# Nanobody mutations against a Ferrovibrio ferritin-like protein

The target was a ferritin-like domain-containing protein from Ferrovibrio.

Target sequence: MANESLHDLLVADLQYLYFADRQLKKAFPKFARAATSDSLKRLCEEGVEYTAERLERLETVFDALDVNPRAKTSHGMKGLIEEARQVAEKDLASGVKDAALLAAIQRISHYGIASYGTAAAYADAVGEKKAARILAKSLREKKEADEEMTEMAETEINPAALEGEDEEYE

Starting nanobody (VHH), numbered sequentially rather than by an antibody scheme: QVQLVESGGGLVRTGGSLRLSCAASGSILSSNIVKWYRQAPGLQREWIATIFKGGSTNYASSVEGRFTGSRENEETVYLYLNNLEPEDTAVYYCEVYIYSESRAYWGQGTQVTVSS

Predicted structure:
């Protein structure tokens, strides 16, 4: 009976998001340790708290839908998190590593933007107003964090990576 | 030069409320994410709130539902502290990070003391 209605699609997407955010919460401390830039370390450290808050909101949404929370493996998100983890473990110059890590984290964030946006739209369409409002809050937060990651990349991280390349090859 | 000034701290009873202010001249606050931290004696500085440029807010779980951040105007941001507990006793700081300078700017802090 899986995914026979828009409501079923909503529940499934919430379960994928629950999986994704649980995995991301566990991964952010590793990303923080791998980062060299203070701003990127702070992004990753704060990411643990932001993700914990999103997980609590997801549990409130499951409760509003009278559905028990359950994580369901998202192969797409699992792959994105694994790519970020592999970057974190690479032996790269610290500036280039920070650039690669921020890019990988931003791809994870964009998957979340698409997924929270879709879930919010489904919740609205099926008349679940409380769920839609909660999901929209998480979506707005991720969109604003994404804008901040772009600014960090363009004005700090990527320029610093270019400088580090010069030092490494001297 | 970027200078942040926190104010509004003080002594309150458990259950009390305070409004903290973060002030800076020009567009420093309006052009940047503003974050609030606190530091209790002997502990590490703890992040408690983020106020994004677009007005969204996010809070640490320890203060969610009790604290509210808001932008008052281009030069002032508030943090409303409600239903205060003794564990909220700390020096409170606002912070902006300017990416083009790779530099964090902090205020001097404002003391909040919550008595039983």
């Amino acid at each position: 009976m899986a995914n026979e209605s828009l409501h079923d699609l909503l529940v499934a997407d919430l379960q994928y998001l629950y999986f994704a955010d649980r995995q991301l919460k566990k991964a952010f401390p590793k990303f923080a340790r791998a980062a060299t830039s203070d701003s990127l370390k702070r992004l990753c450290e704060e990411g643990v708290e932001y993700t914990a808050e999103r997980l609590e909101r997801l549990e409130t949404v499951f409760d509003a839908l009278d559905v028990n929370p359950r994580a369901k493996t998202s192969h797409g998100m699992k792959g994105l998190i694994e790519e970020a983890r592999q970057v974190a473990e690479k032996d790269l110059a610290s500036g280039v590593k920070d650039a690669a890590l921020l890019a990988a984290i931003q791809r994870i964030s964009h998957y979340g933007i698409a997924s929270y946006g879709t879930a919010a739209a489904y919740a609205d369409a099926v008349g679940e107003k409380k769920a839609a409002r909660i999901l929209a809050k998480s979506l707005r937060e991720k969109k604003e964090a994404d804008e901040e990651m772009t600014e960090m990349a363009e004005t700090e991280i990527n320029p610093a990576a270019l400088e580090g390349e010069d030092e490494e090859y001297e | 030069q970027v200078q942040l000034v926190e104010s509004g701290g003080g002594l309150v009873r458990t259950g009390g409320s305070l409004r903290l202010s973060c002030a800076a001249s020009g567009s420093i606050l309006s052009s940047n994410i503003v974050k609030w931290y606190r530091q209790a004696p002997g502990l590490q500085r703890e992040w408690i709130a983020t106020i994004f440029k677009g007005g969204s807010t996010n809070y640490a779980s320890s203060v969610e539902g009790r604290f509210t951040g808001s932008r008052e105007n281009e030069e002032t941001v508030y943090l409303y502290l409600n239903n205060l507990e003794p564990e909220d006793t700390a020096v409170y700081y606002c912070e902006v990070y300017i990416y083009s300078e790779s530099r964090a700017y902090w205020g001097q802090g404002t003391q909040v003391t919550v008595s039983s």

All structures and binding outcomes described here were predicted by computer, and none was measured.

1. Y99F, in CDR3 of the starting design, was predicted to weaken binding greatly. Y99 had rested against target S39, E148, E151, M152 and E156, with a hydrogen bond to E148. Phenylalanine keeps the aromatic ring but lacks the hydroxyl, which suggests that a polar tip mattered among these carboxylates. The variant could not be placed reliably on the target, so its own contacts were unknown. The starting sequence remained the working design.

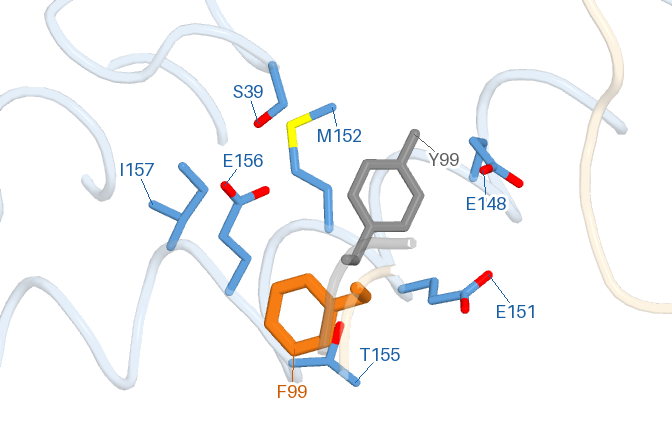
Y99F overlaid on the earlier design's pose near target E148, E151, M152 and E156, with the old side chain in gray, the new one in orange and target residues in blue. Throughout, dashed lines are the polar contacts of just the one model drawn; the discussion ignores those that don't recur across predictions.

2. With T50H, in CDR2, the modelled interface improved. The threonine had hydrogen-bonded to target Y50. Histidine kept that bond, lay against the tyrosine and formed further hydrogen bonds to target E46 and E148, so its longer reach and polar ring probably suited this acidic patch. Elsewhere, binder W47 gained contact with target E46, binder F52 met target A145, and binder N58 hydrogen-bonded to target E141. Hydrogen bonds from binder Y37 to target E46 and from the binder S61 backbone to target E53 were lost. T50H was carried forward.

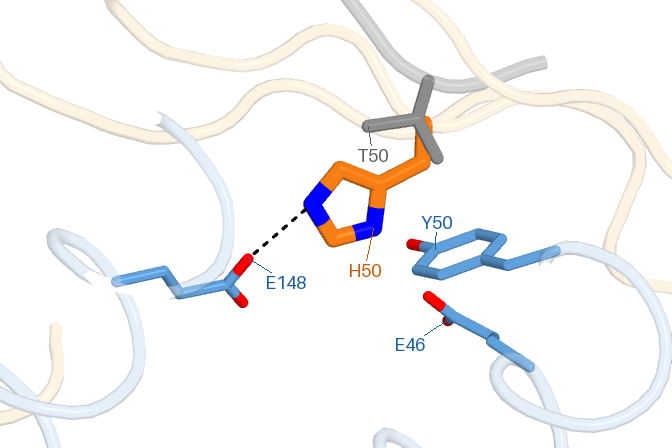
T50H with target E46, Y50 and E148.

3. Predicted binding was weaker with the CDR1 mutation I33K. Isoleucine had leaned against target E148, and lysine preserved that contact while adding salt bridges to target E46 and E148. However, binder H50 lost its hydrogen bond to target E148, and binder W47 and E64 lost their packing with target E46 and E53, respectively. New contacts from the binder T57 backbone to target K137 and from binder Y97 to target R42 did not compensate. The lysine may have competed for glutamates that H50 already engaged, and the working design kept I33.

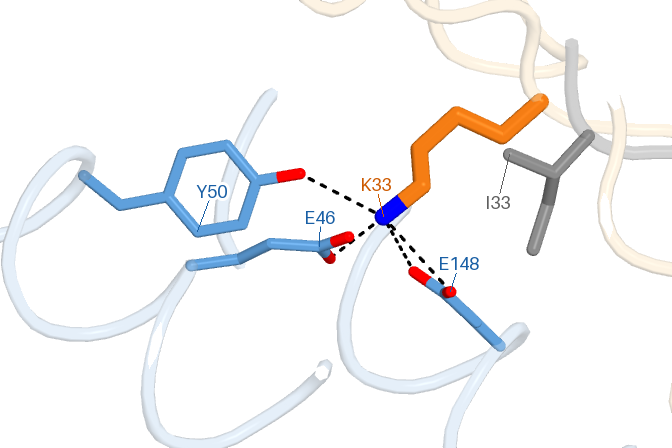
I33K beside target E46, Y50 and E148.

4. Y99K made the modelled interface deteriorate sharply. A positive charge might seem a good match for target E148, E151 and E156, but no dependable binding arrangement emerged. The mutation removed a ring that had covered those residues and target S39 and M152, along with the tyrosine's hydrogen bond to E148. Taken with Y99F, this suggested that the site needed the ring and the hydroxyl together. Y99 stayed.

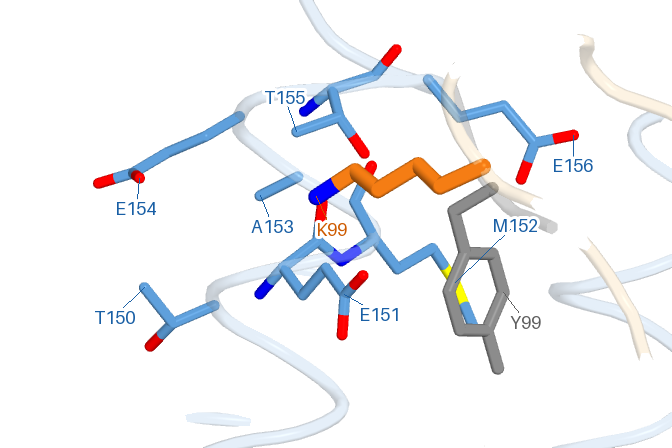
Y99K superimposed on the earlier design's pose, with target residues including E151, M152, T155 and E156.

5. K53Q, in CDR2, gave much weaker predicted binding. K53 had formed a salt bridge with target E151. Glutamine is fairly long and can donate hydrogen bonds, but it carries no charge, so the loss of attraction to this acidic stretch was the likely cause. The variant's position on the target was too uncertain to show what the glutamine did, and K53 was retained.

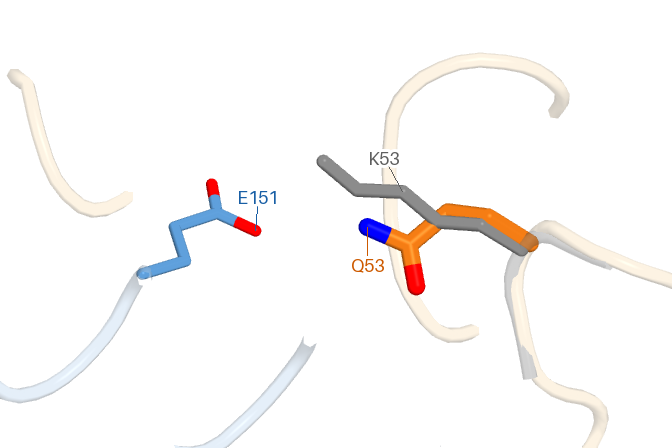
K53Q laid over the earlier design's pose, next to target E151.

6. N58W, also in CDR2, was predicted to strengthen binding. Asparagine had touched target Y50 and hydrogen-bonded to target E53 and E141. Tryptophan gave up those bonds and settled against target L43, E46, Y50 and A145, spanning helical segments far apart in sequence. Binder H50 gained packing with target E46, while binder W47 and H50 both lost their contacts with target Y50, including the histidine's hydrogen bond. Covering this partly nonpolar patch with a broad indole ring apparently outweighed the losses. N58W joined T50H in the working design.

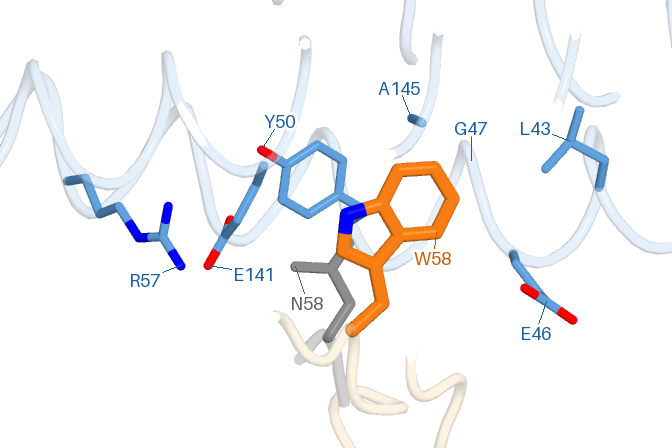
N58W among target residues including L43, E46, Y50, E141 and A145.

7. The modelled interface deteriorated severely with F52N, in CDR2. The phenyl ring had lain across target E144, A145 and E148, where a small alanine and the carbon stems of the glutamates can offer a ring somewhere to sit. Asparagine is shorter and polar, and probably could not cover that surface, although the prediction gave no trustworthy complex in which to check. The mutation was dropped.

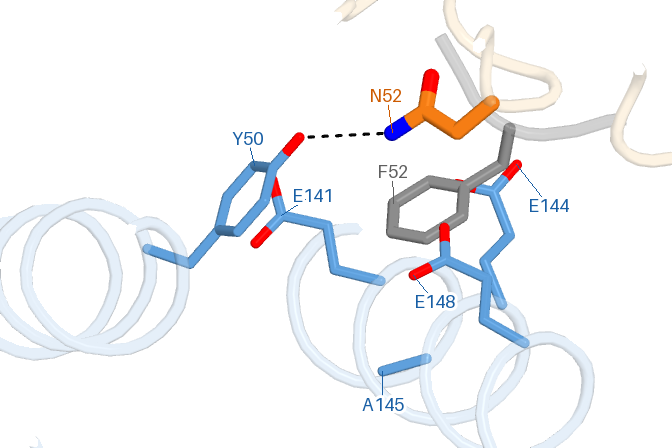
F52N with target Y50, E141, E144, A145 and E148.

8. G55A left predicted binding about the same. This CDR2 glycine had hydrogen-bonded to target E144 through its backbone, and alanine made the same bond. A main-chain contact can survive a change of side chain as long as the loop holds its shape, and the added methyl group seemed neither to help nor to interfere. The working design kept G55.

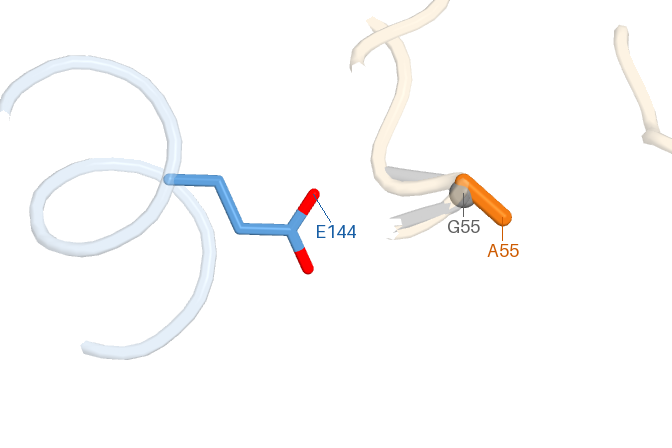
G55A next to target E144.

9. With T57V, the modelled interface was essentially unchanged. Threonine at this CDR2 position had only grazed target E141, and the same was true of valine. The two are similar in size and branching, and exchanging a hydroxyl for a methyl group presumably mattered little at the edge of the interface. T57V was not carried forward.

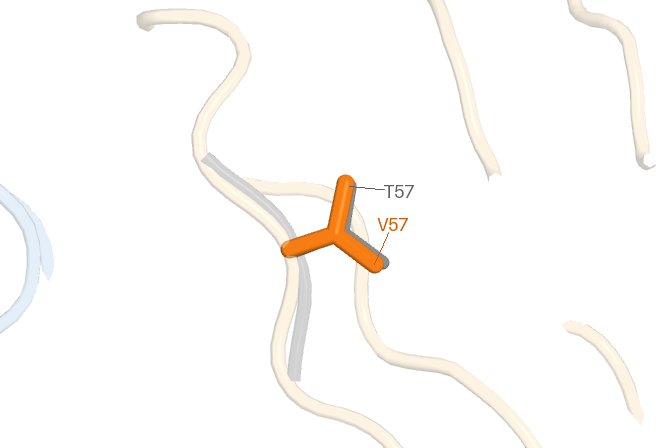
T57V, with no target residue near enough to be drawn.

10. F52Y was predicted to weaken binding by a wide margin. The mutation only added a hydroxyl to the ring that had sat against target E144, A145 and E148, yet the variant had no well-defined placement on the target. The site may have lacked room for that group, or buried it without a suitable partner. This was the reverse of binder position 99, where the predictions preferred tyrosine to phenylalanine. F52 remained.

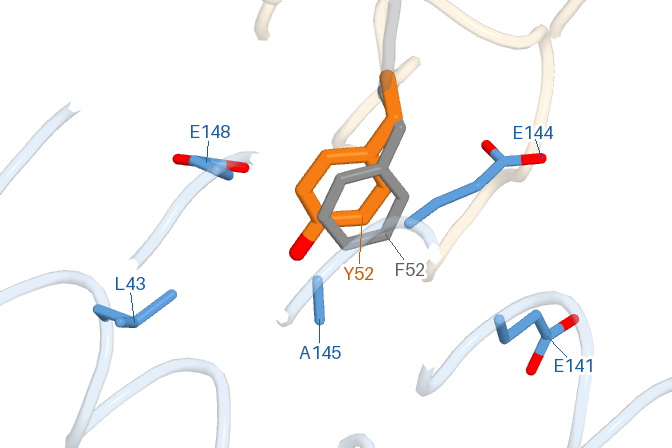
F52Y overlaid on the earlier design's pose, with target L43, E141, E144, A145 and E148.

11. Predicted binding became far weaker with S102R, in CDR3. Serine had sat close against target E156 and hydrogen-bonded to it. Arginine can pair with glutamate in principle, but no reliable complex was obtained. Because binder Y97 and Y99 also met target E156, a plausible reading was that a long side chain did not fit this crowded spot, whatever its charge. S102 was kept.

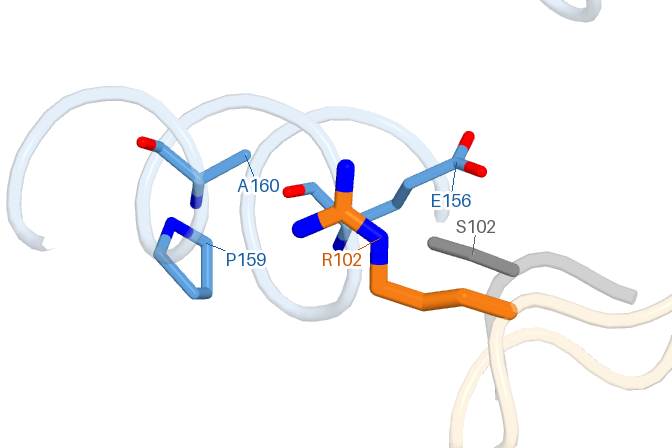
S102R placed on the earlier design's pose, near target E156, P159 and A160.

12. S102F also caused a large deterioration in the modelled interface. Phenylalanine added bulk and removed the hydroxyl available to bond with target E156, and the variant's contacts could not be established. Since a charged and a nonpolar replacement both fared badly, the position appeared to need something small and polar, although the effects of size and of the lost hydroxyl were not separated. The working design was unchanged.

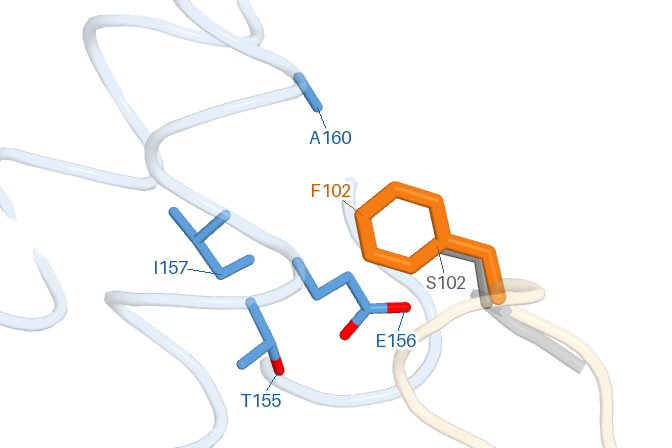
S102F superimposed on the earlier design's pose, with target T155, E156, I157 and A160.

13. For F52W, predicted binding was much weaker. Like phenylalanine, tryptophan lay against target E144 and A145, but it also reached target E141 and exchanged packing with target E148 for a hydrogen bond. The binder G54 backbone gained a bond to target E144, and binder W58 met target E49. Meanwhile, binder W47 came away from target E46 and E49, and binder H50 lost its packing with target E46. The larger ring may have disturbed the neighbouring fit, though the contacts did not fully explain so large an effect. F52 stayed, having outperformed smaller and larger replacements alike.

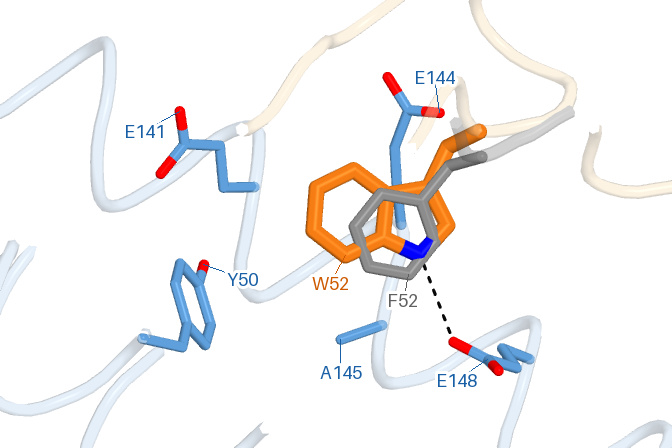
F52W with target Y50, E141, E144, A145 and E148.

14. K35R, in CDR1, improved the modelled interface. Lysine had formed a salt bridge with target E46, and arginine maintained it despite lying near the positive charge of target R42. Binder S56 gained packing against target E144, while binder E64 came close to the similarly charged target E56. Arginine's broad guanidinium group may have offered the glutamate better geometry, but the contacts alone did not clearly account for the gain. K35R entered the working design.

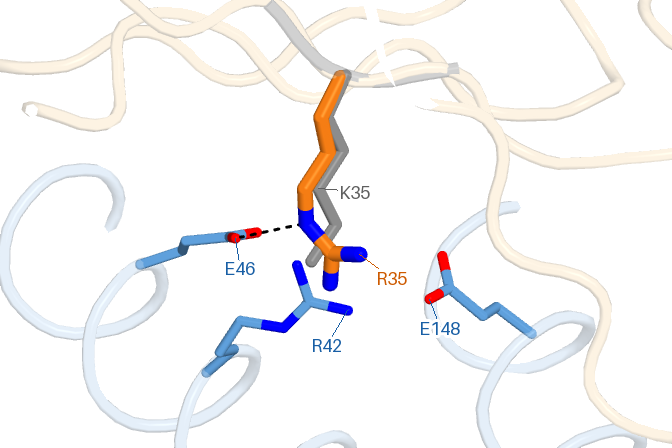
K35R beside target R42, E46 and E148.

15. R103K made no appreciable difference to predicted binding. Neither arginine nor lysine at this CDR3 position held a consistent contact with the target. The mutation also preserved the charge, so it probably left the binding surface much as it was. R103 was retained.

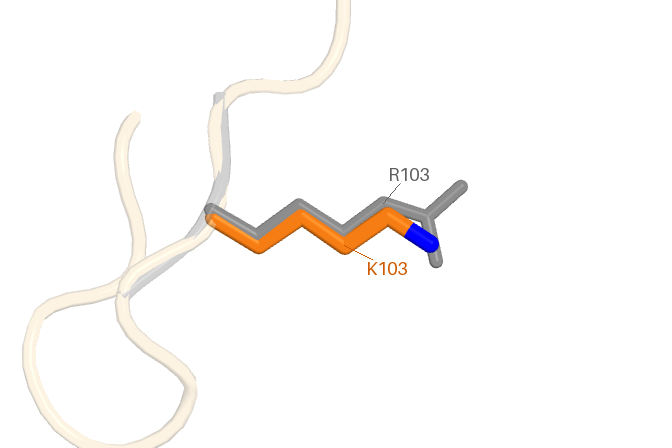
R103K, with no target residue close enough to appear.

16. R35N was predicted to weaken binding drastically. It removed the charge that had lain near target R42, but also the salt bridge to target E46, and the variant found no convincing position on the target. Asparagine is neutral and much shorter than lysine or arginine, which suggests that reaching the glutamate with a positive charge mattered more than avoiding the nearby repulsion. The working design kept R35.

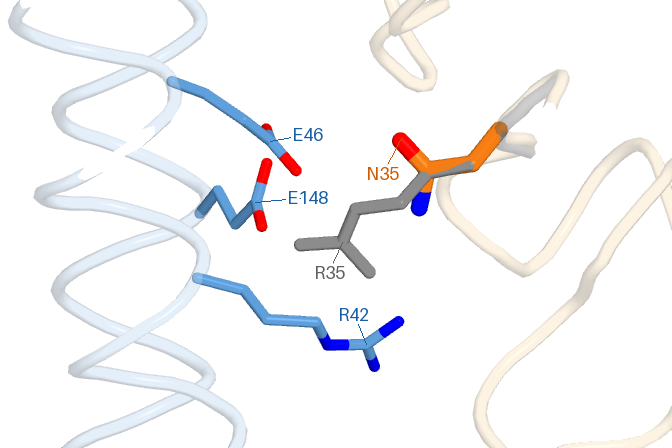
R35N laid over the earlier design's pose, with target R42, E46 and E148.

The best design overall combined K35R, T50H and N58W. Its predicted binding was far stronger than that of the starting nanobody, and its interface was modelled with confidence.

Final sequence: QVQLVESGGGLVRTGGSLRLSCAASGSILSSNIVRWYRQAPGLQREWIAHIFKGGSTWYASSVEGRFTGSRENEETVYLYLNNLEPEDTAVYYCEVYIYSESRAYWGQGTQVTVSS

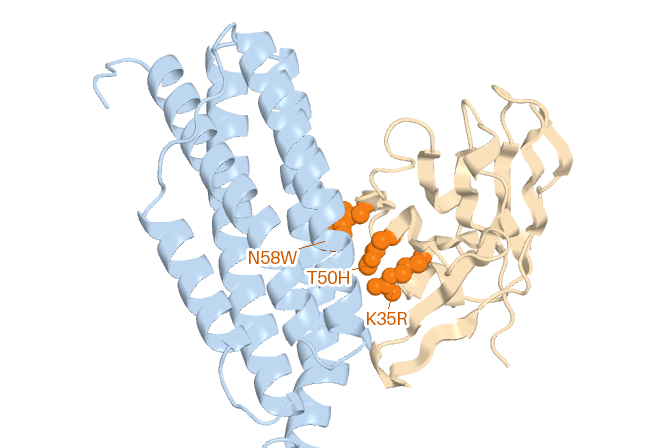
The whole final complex, with the target in pale blue, the binder in pale orange and the side chains changed by K35R, T50H and N58W as orange spheres.

On this glutamate-rich helical surface, the predictions favored a long, positive side chain at binder position 35, preferably arginine, for target E46, and lysine at 53 for target E151. They favored histidine at binder position 50, bonding to target E46 and E148, and tryptophan at 58, covering the patch around target L43, Y50 and A145. Among the residues tried, the binder did best with phenylalanine at 52 against target E144, A145 and E148, tyrosine at 99 bonding to target E148, and a small serine at 102 beside target E156. Binder Y37, W47, S56, E95 and Y97 also contributed contacts but were never varied.

The predictions disfavored neutralizing binder position 35 or 53, replacing F52 or Y99 even with a close aromatic relative, and adding bulk at 102. New positive charges at binder positions 33, 99 and 102 all weakened predicted binding despite the glutamates nearby, while conservative mutations at 55, 57 and 103 had little effect.